Scientist: The target is a 4Fe-4S ferredoxin-type domain-containing protein from Clostridia, or possibly one domain of it, and the binder is a nanobody. What is the site like?

Colleague: It combines a strand with neighbouring helices, mixing hydrophobic and acidic side chains. Every structure here is computed, and each verdict on binding comes from assessing those modelled interfaces, not from measurement.

Scientist: The target sequence is: MLGKRYDVFEKIGGRRNMCAECGMNPCHPRCPNAPEPVPVHECVKCGYGILVGDKFWDSPEGKICEECVDDMSAEEILKLCGESLTEAEKEER

The starting nanobody is: EVQLVESGGGLVKPGGSLRLSCAASGFTFSESIMAWFRQAPGKEREFVSAIDKYGITEYARSVKGRFTISRDNAKNSLYLQMNSLRAEDTAVYYCAAVIREYDGGRINQSLYWGQGTLVTVSS

Co-folded model of the target and the binder:
């Protein structure tokens, strides 16, 4: 009868570690009491942080968030894909 | 296996027209960026035209107004209508695809090429 989401509510007599706002431990990611997420990368196009779990393209010019990839023109994407091959072949001084 | 097969090349007089086709298989065609490139003898491969999944098109300056790219997602086919052909349009024309794949949270964008079809513009 009771789903897994109700199992927590059956322990009325025990000590509670649950967040008062979201009812979870650890807090739901969207909970106001959740810690502010720390970016793991920065998008080279828009400058905004890329969080754990966000999608990004690891391009020859740097990491580009999915929103910026979706805004890029086809010609621009094609040039970057071609640069990946050319850059690997370049000779260093 | 990704496959891109061009057809429709041939010999044509200056001012003439040709329509190139590219049959695609092995990927979700409707989600890809499709493009035409060309390579003249002794020159580097150069961009001709591209079309994204929304149908937004781009053209090299040298072909704008003369060439029209289109796609038919139901037939998994890319087209290039070439009008007002000039001797400088003589080249091997390549179909290209950029295919987006996901590896966890990482986006991979892979570029694939067809074998090419020869277009010769000569009197």
């Amino acid at each position: 009868m009771l789903g897994k989401r109700y199992d927590v509510f059956e322990k009325i007599g025990g000590r509670r570690n649950m967040c008062a706002e979201c009812g979870m431990n650890p807090c739901h990611p969207r909970c106001p009491n959740a810690p502010e997420p720390v970016p793991v990368h920065e998008c080279v196009k828009c400058g905004y942080g890329i969080l754990v779990g966000d999608k990004f393209w690891d391009s020859p010019e740097g990491k580009i968030c999915e929103e910026c990839v979706d805004d890029m023109s086809a010609e621009e994407i094609l040039k970057l894909c071609g640069e990946s091959l050319t850059e690997a072949e370049k000779e260093e001084r | 296996e990704v496959q891109l097969v061009e057809s429709g090349g041939g010999l044509v007089k200056p001012g003439g027209s040709l329509r190139l086709s590219c049959a695609a298989s092995g990927f979700t065609f409707s989600e890809s960026i499709m493009a035409w490139f060309r390579q003249a003898p002794g020159k580097e491969r150069e961009f001709v035209s591209a079309i994204d999944k929304y149908g937004i098109t781009e053209y090299a300056r040298s072909v704008k107004g003369r060439f029209t790219i289109s796609r038919d997602n139901a037939k998994n086919s890319l087209y290039l209508q070439m009008n007002s052909l000039r001797a400088e349009d003589t080249a091997v024309y390549y179909c290209a695809a950029v295919i987006r794949e996901y590896d966890g949270g990482r986006i991979n964008q892979s570029l694939y090429w067809g074998q090419g079809t020869l277009v010769t513009v000569s009197s």

Numbering runs sequentially along each chain, without an antibody scheme. What happens with G105T, R106Y and Q109F in the binder's CDR3?

Colleague: This mutant is predicted to bind better and becomes the running best. Gln109 touches only the target's Trp57, whereas Phe109 also reaches Val69, Ile77 and Cys81, a hydrophobic patch suited to an aromatic ring. Thr105 keeps glycine's backbone hydrogen bond to target Phe56 and adds contact with Gly53 and Asp54. Tyr106 lies against target Asp58, as arginine does, and also against Phe56.

Elsewhere, binder Glu58 loses its hydrogen bond to the target's Ala74 backbone, and binder Val98 loses touch with target Cys81. The added packing probably outweighs that, though no single mutation can take the credit.

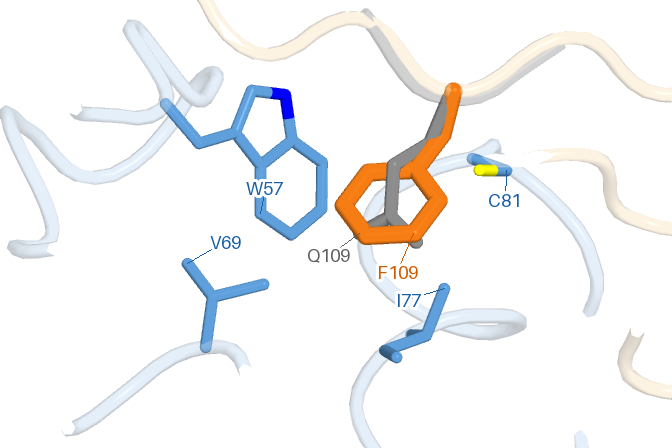
Q109F beside target Trp57, Val69, Ile77 and Cys81, with the old binder laid onto the new pose, the old side chain gray, the new orange and target residues blue. In every panel, a dashed line is a polar contact in that particular model; some don't hold up in repeat predictions, and the text doesn't count them.

Scientist: With those carried forward, what about I56G and Y106E?

Colleague: The mutant is expected to be a weaker binder. Position 56 in CDR2 has no lasting target contact as either residue. Glu106 still touches target Phe56, but puts a negative charge near target Asp58, where tyrosine packs. Repulsion is plausible, although glycine may also loosen CDR2.

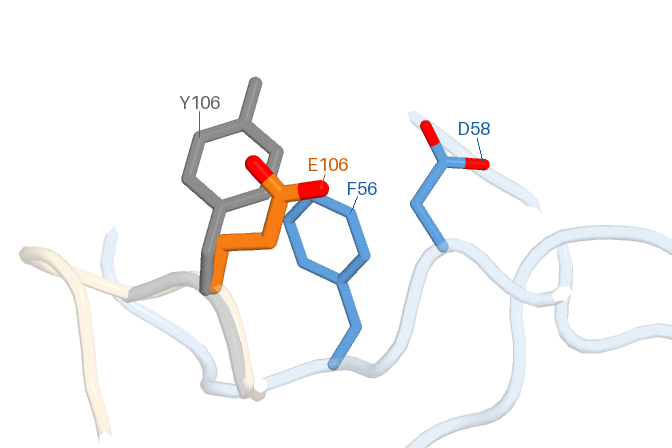
Y106E beside target Phe56 and Asp58.

Scientist: How do D52V, Y102N and T105D fare?

Colleague: They are predicted to bind far worse. No reliable pose emerges, so I can only reason from the running best. There, CDR3's Tyr102 rests against target Lys55 and hydrogen-bonds to Glu66, and asparagine may be too short to do both. Aspartate at 105 would bring a like charge toward target Asp54. CDR2's Asp52 only grazes target Ala74.

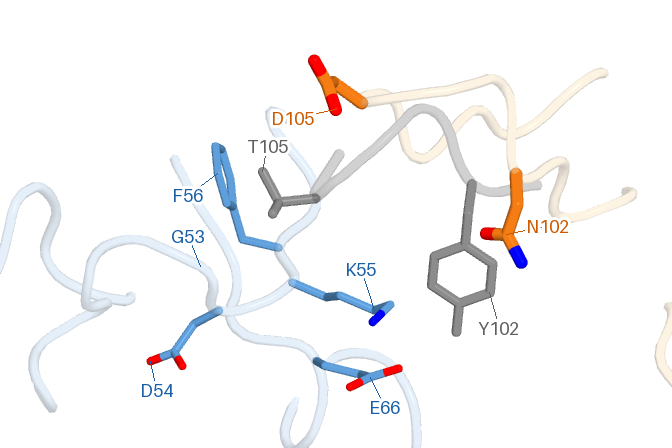
T105D and Y102N laid onto the earlier pose, near target Asp54, Lys55, Phe56 and Glu66.

Scientist: And T105G with I107P?

Colleague: Predicted binding is far worse, with no dependable placement. In the running best, binder Ile107 contacts target Lys55, Phe56, Trp57 and Glu66, and forms a backbone hydrogen bond with Phe56. Proline lacks an amide hydrogen and restricts the backbone, so it could disrupt that pairing. Glycine would also give up threonine's packing against target Gly53 and Asp54.

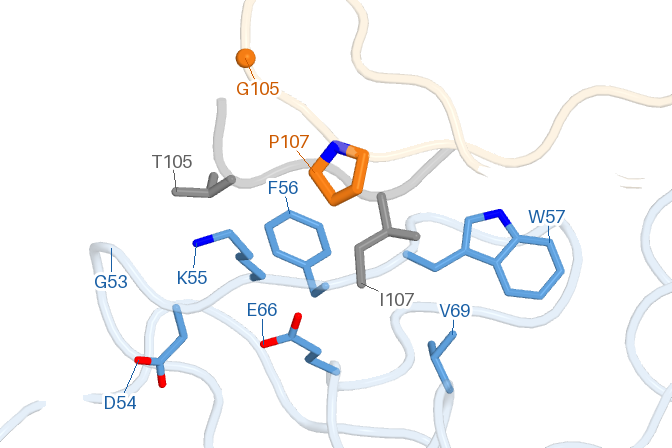
I107P and T105G laid onto the earlier pose, along target Gly53 through Trp57.

Scientist: What comes of A50V, E58W and R100D?

Colleague: This is expected to be a far weaker binder, and its pose is uncertain. CDR3's Arg100 forms salt bridges with target Glu66 and Asp70, so aspartate would turn attraction into repulsion. In CDR2, tryptophan replaces a glutamate hydrogen-bonded to the target's Glu75 backbone, while valine adds bulk where Ala50 brushes target Ala74 and Leu78. Any of these could contribute.

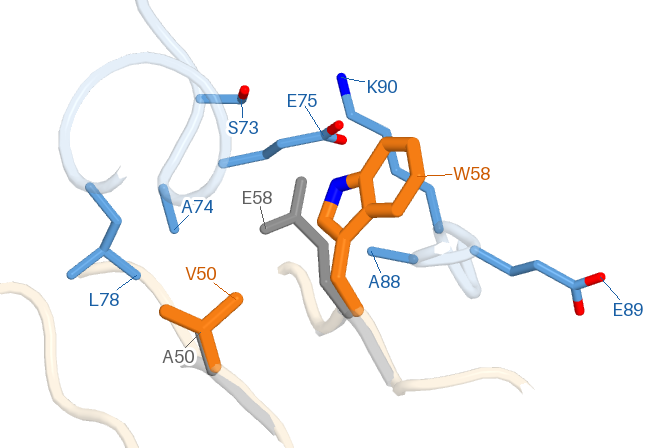
E58W and A50V laid onto the earlier pose, near target Ser73, Ala74, Glu75 and Leu78.

Scientist: What about R100Y with F109L?

Colleague: The pair is predicted to bind far worse. Tyr100 loses the salt bridges and only skims target Val69 and Ile77. Leu109 keeps target Trp57 and Cys81 but, unlike phenylalanine, misses Val69 and Ile77. The binder also shifts, losing the hydrogen bond from its Tyr102 to target Glu66 and the contact from its Thr105 to target Asp54. Both charge pairing and hydrophobic fit seem to suffer.

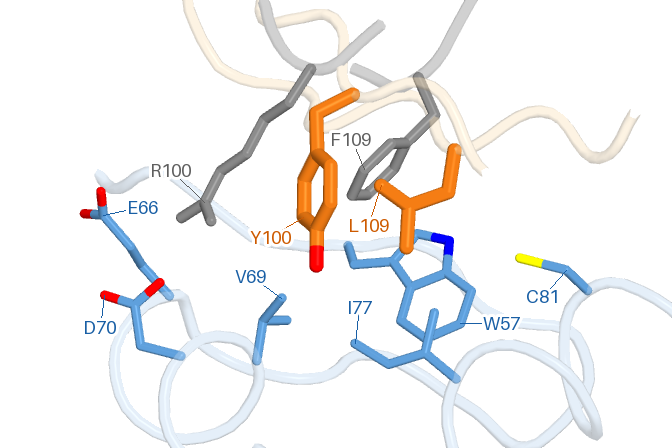
F109L and R100Y among target Trp57, Glu66, Val69, Asp70, Ile77 and Cys81.

Scientist: Suppose D52V and E58W come together.

Colleague: A far weaker binder is expected, with no trustworthy pose. CDR3 is unchanged, so CDR2 mutations suffice for a large setback. Binder Asp52 hardly meets target Ala74, while binder Glu58 both packs against target Glu75 and bonds to its backbone. A bulky indole may fit poorly there, but valine could also disturb the loop.

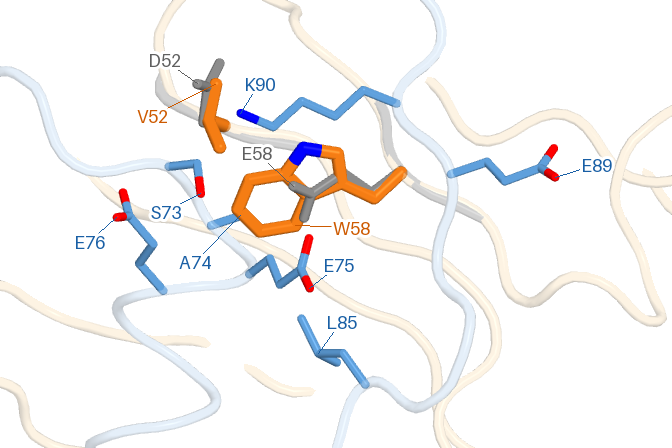
E58W and D52V laid onto the earlier pose, near target Ser73 through Glu76.

Scientist: How about R100D and I107L?

Colleague: Binding is predicted to be far worse, and the complex has no settled arrangement. Aspartate would again face the acidic target Glu66 and Asp70 in place of arginine. Leucine stays hydrophobic but branches differently from isoleucine, which might alter the fit along the target strand. Charge reversal is the likelier cause, though it is not isolated.

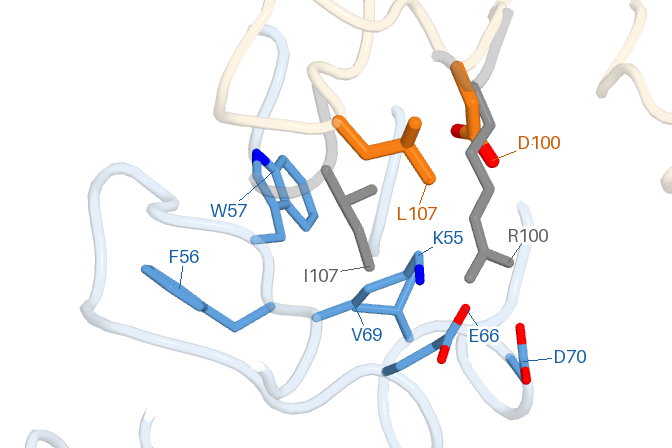
I107L and R100D laid onto the earlier pose, near target Phe56, Trp57, Glu66 and Asp70.

Scientist: What do I33V, I56L and R100G do?

Colleague: That mutant is expected to bind far more weakly and cannot be placed with confidence. Glycine removes the binder's Arg100 salt bridges without adding a negative charge, which suggests that losing the attraction is itself costly. However, valine also shortens CDR1's Ile33, which lies against target Ala74 and Ile77. Binder Ile56 has no stable contact to lose.

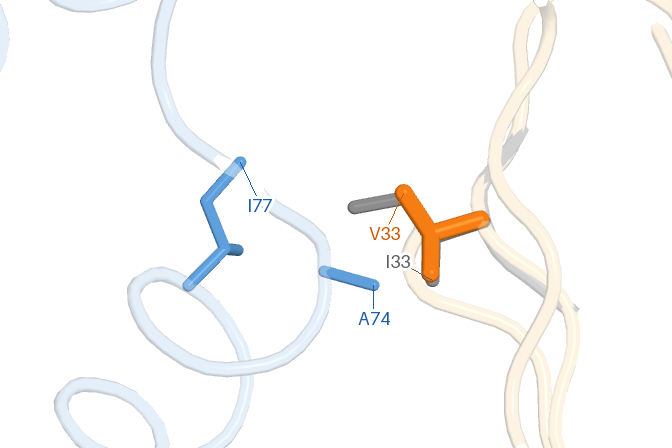
I33V laid onto the earlier pose, beside target Ala74 and Ile77.

Scientist: And Y102R with I107D?

Colleague: The prediction is far worse binding, without a convincing pose. Aspartate would put a charge where binder Ile107 meets target Phe56 and Trp57, close to the acidic Glu66. Arginine at 102 might pair with that glutamate, but would replace the ring against target Lys55 with a like charge.

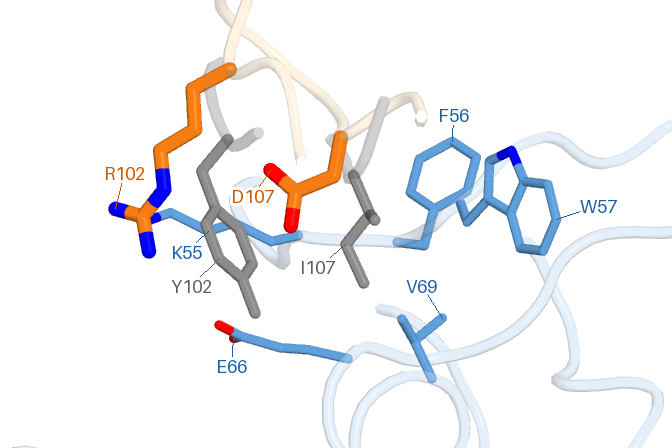
I107D and Y102R beside target Lys55, Phe56, Trp57, Glu66 and Val69.

Scientist: What happens with E58D and N108L?

Colleague: This mutant is expected to be a stronger binder, and both mutations enter the running best. Binder Asp58 keeps glutamate's hydrogen bond to the target's Glu75 backbone and regains the one to Ala74. The shorter side chain may position its carboxylate better at the start of that helix, although Glu75's like charge remains close. In CDR3, neither Asn108 nor Leu108 holds a target contact, but an indirect contribution is possible.

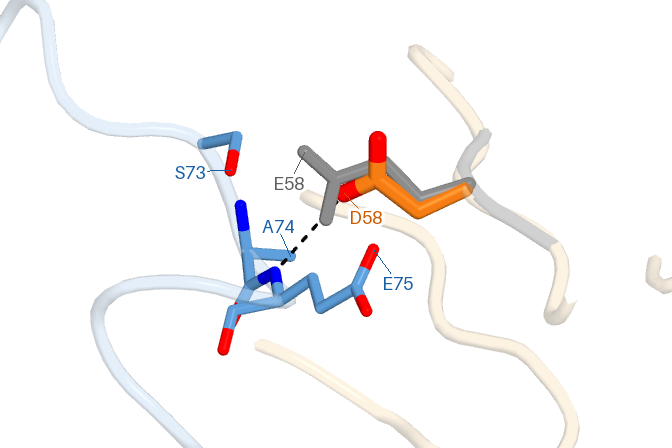
E58D beside target Ser73, Ala74 and Glu75, with the old binder laid onto the new pose.

Scientist: From there, what about D58F and I107N?

Colleague: They are predicted to bind far worse, leaving the pose unresolved. Phenylalanine's side chain cannot accept the hydrogen bonds from the target's Ala74 and Glu75 backbone. Asparagine puts a polar amide in place of binder Ile107, which now touches target Val69 as well as the strand. Each substitution appears mismatched to its surroundings.

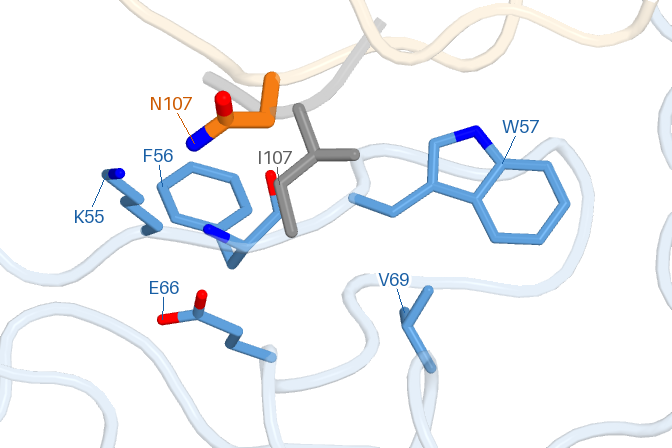
I107N beside target Lys55, Phe56, Trp57, Glu66 and Val69.

Scientist: How does T105G with Y106G turn out?

Colleague: Far weaker binding is expected. Gly105 only brushes target Asp54, Lys55 and Phe56, losing threonine's packing and backbone hydrogen bond. Gly106 scarcely reaches target Phe56 and loses target Asp58, while binder Ile33 loses target Leu78. The starting design makes that hydrogen bond with Gly105, so glycine there is compatible with it. Adjacent glycines may leave the loop too flexible, besides removing surface.

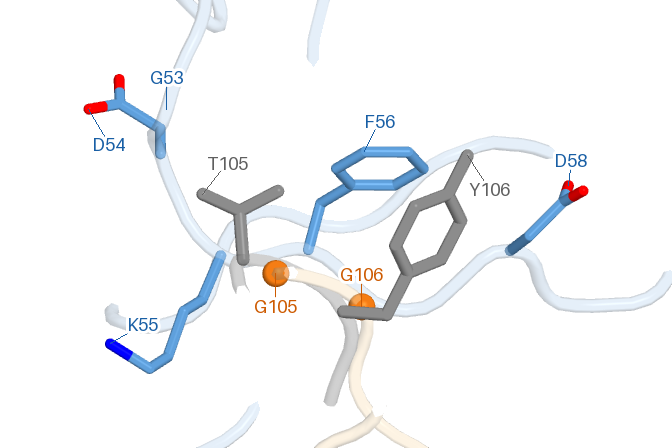
T105G and Y106G beside target Gly53, Asp54, Lys55, Phe56 and Asp58.

Scientist: What of Y102K and F109S?

Colleague: The mutant is predicted to bind far worse, and no credible pose results. Serine is small and polar, so it probably leaves the target's Trp57, Val69, Ile77 and Cys81 patch unfilled. Lysine removes the binder tyrosine that bonds to target Glu66 and would bring positive charge beside target Lys55.

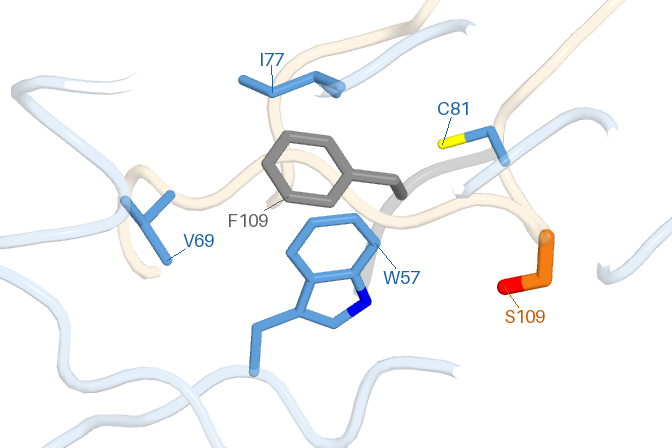
F109S laid onto the earlier pose, among target Trp57, Val69, Ile77 and Cys81.

Scientist: And E101S with S110N?

Colleague: This pair is predicted to bind better and joins the running best. Neither CDR3 position holds a target contact before or after, so contacts do not explain the gain. Removing a negative charge near an acidic target might help, as might a change in loop shape, but both are conjecture.

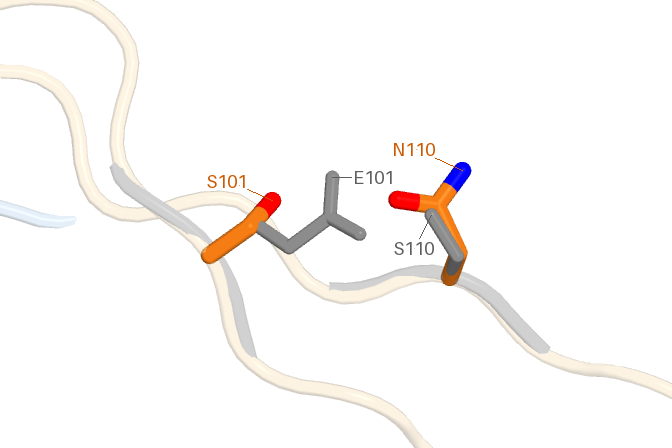
E101S and S110N, with no target residue close enough to be drawn.

Scientist: What follows from V98A, Y106R and F109L?

Colleague: Expect a far weaker binder. Ala98 only grazes target Leu78, which valine packs against. Arg106 makes glancing contact with target Phe56 and Asp58 in place of tyrosine's packing, and Leu109 retains only target Trp57. The pose moves, and binder Ile107 loses target Val69. Thinner packing across both strand and helices is the likely explanation.

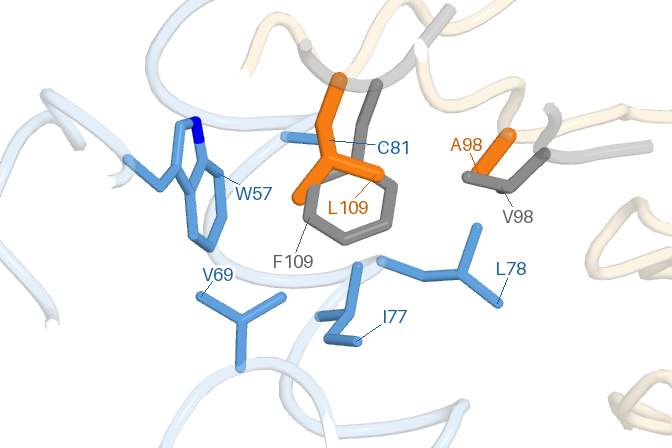
F109L and V98A beside target Trp57, Val69, Ile77, Leu78 and Cys81.

Scientist: How do A50K, I107M and F109E fare?

Colleague: They are predicted to bind far worse, with no reliable placement. Binder Ala50 now sits against target Ala74, where lysine may be too large. Methionine trades isoleucine's branched shape for a flexible chain along the target strand, and glutamate would push a charge into the hydrophobic patch that binder Phe109 covers.

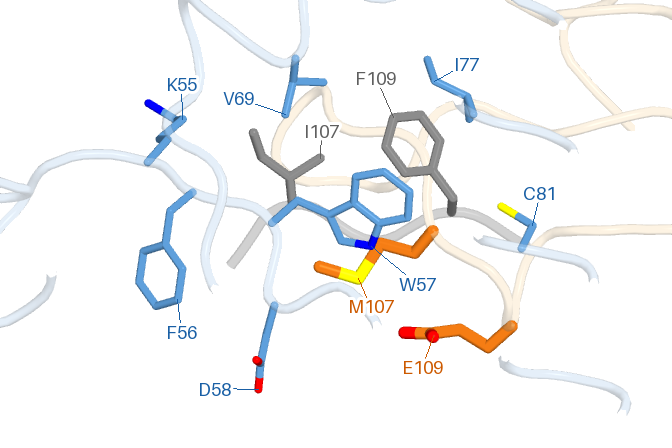
I107M and F109E laid onto the earlier pose, near target Phe56, Trp57, Val69, Ile77 and Cys81.

Scientist: Which design is best overall?

Colleague: The one carrying E58D, E101S, G105T, R106Y, N108L, Q109F and S110N. It is predicted to bind far better than the start, with moderate confidence in its modelled interface.

Its sequence is: EVQLVESGGGLVKPGGSLRLSCAASGFTFSESIMAWFRQAPGKEREFVSAIDKYGITDYARSVKGRFTISRDNAKNSLYLQMNSLRAEDTAVYYCAAVIRSYDGTYILFNLYWGQGTLVTVSS

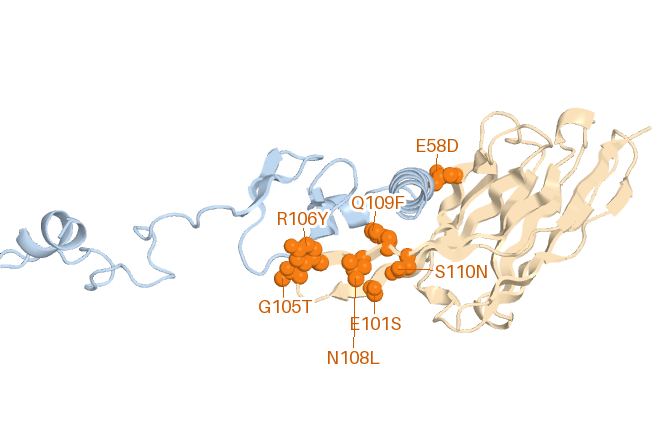
The whole final complex, with the target pale blue, the binder pale orange and side chains that differ from the start as orange spheres.

Scientist: So what does this target want from a binder?

Colleague: The predictions favor a CDR3 that pairs its backbone with target Phe56, using Thr105 and Ile107, with an aromatic Tyr106 between them. They favor a large hydrophobic ring at binder position 109 for the target's Trp57, Val69, Ile77 and Cys81. Binder Arg100 supplies positive charge for target Glu66 and Asp70, and binder Tyr102 offers a ring for target Lys55 and a hydrogen bond for Glu66.

Along the helix, they favor a short hydrogen-bond acceptor, binder Asp58, at the target's Ala74 and Glu75 backbone. The binder's nonpolar Ile33, Ala35, Phe37 and Val98 surround target Leu78, and its Leu111 covers target Cys81 and Leu85.

They disfavor replacing the binder's Arg100, Tyr102 or Ile107, adding bulk at 50 or 58, placing acids at 105 through 107, pairing glycines at 105 and 106, and making 109 smaller or charged. Because the mutations always come in groups, each preference for a single position remains an inference.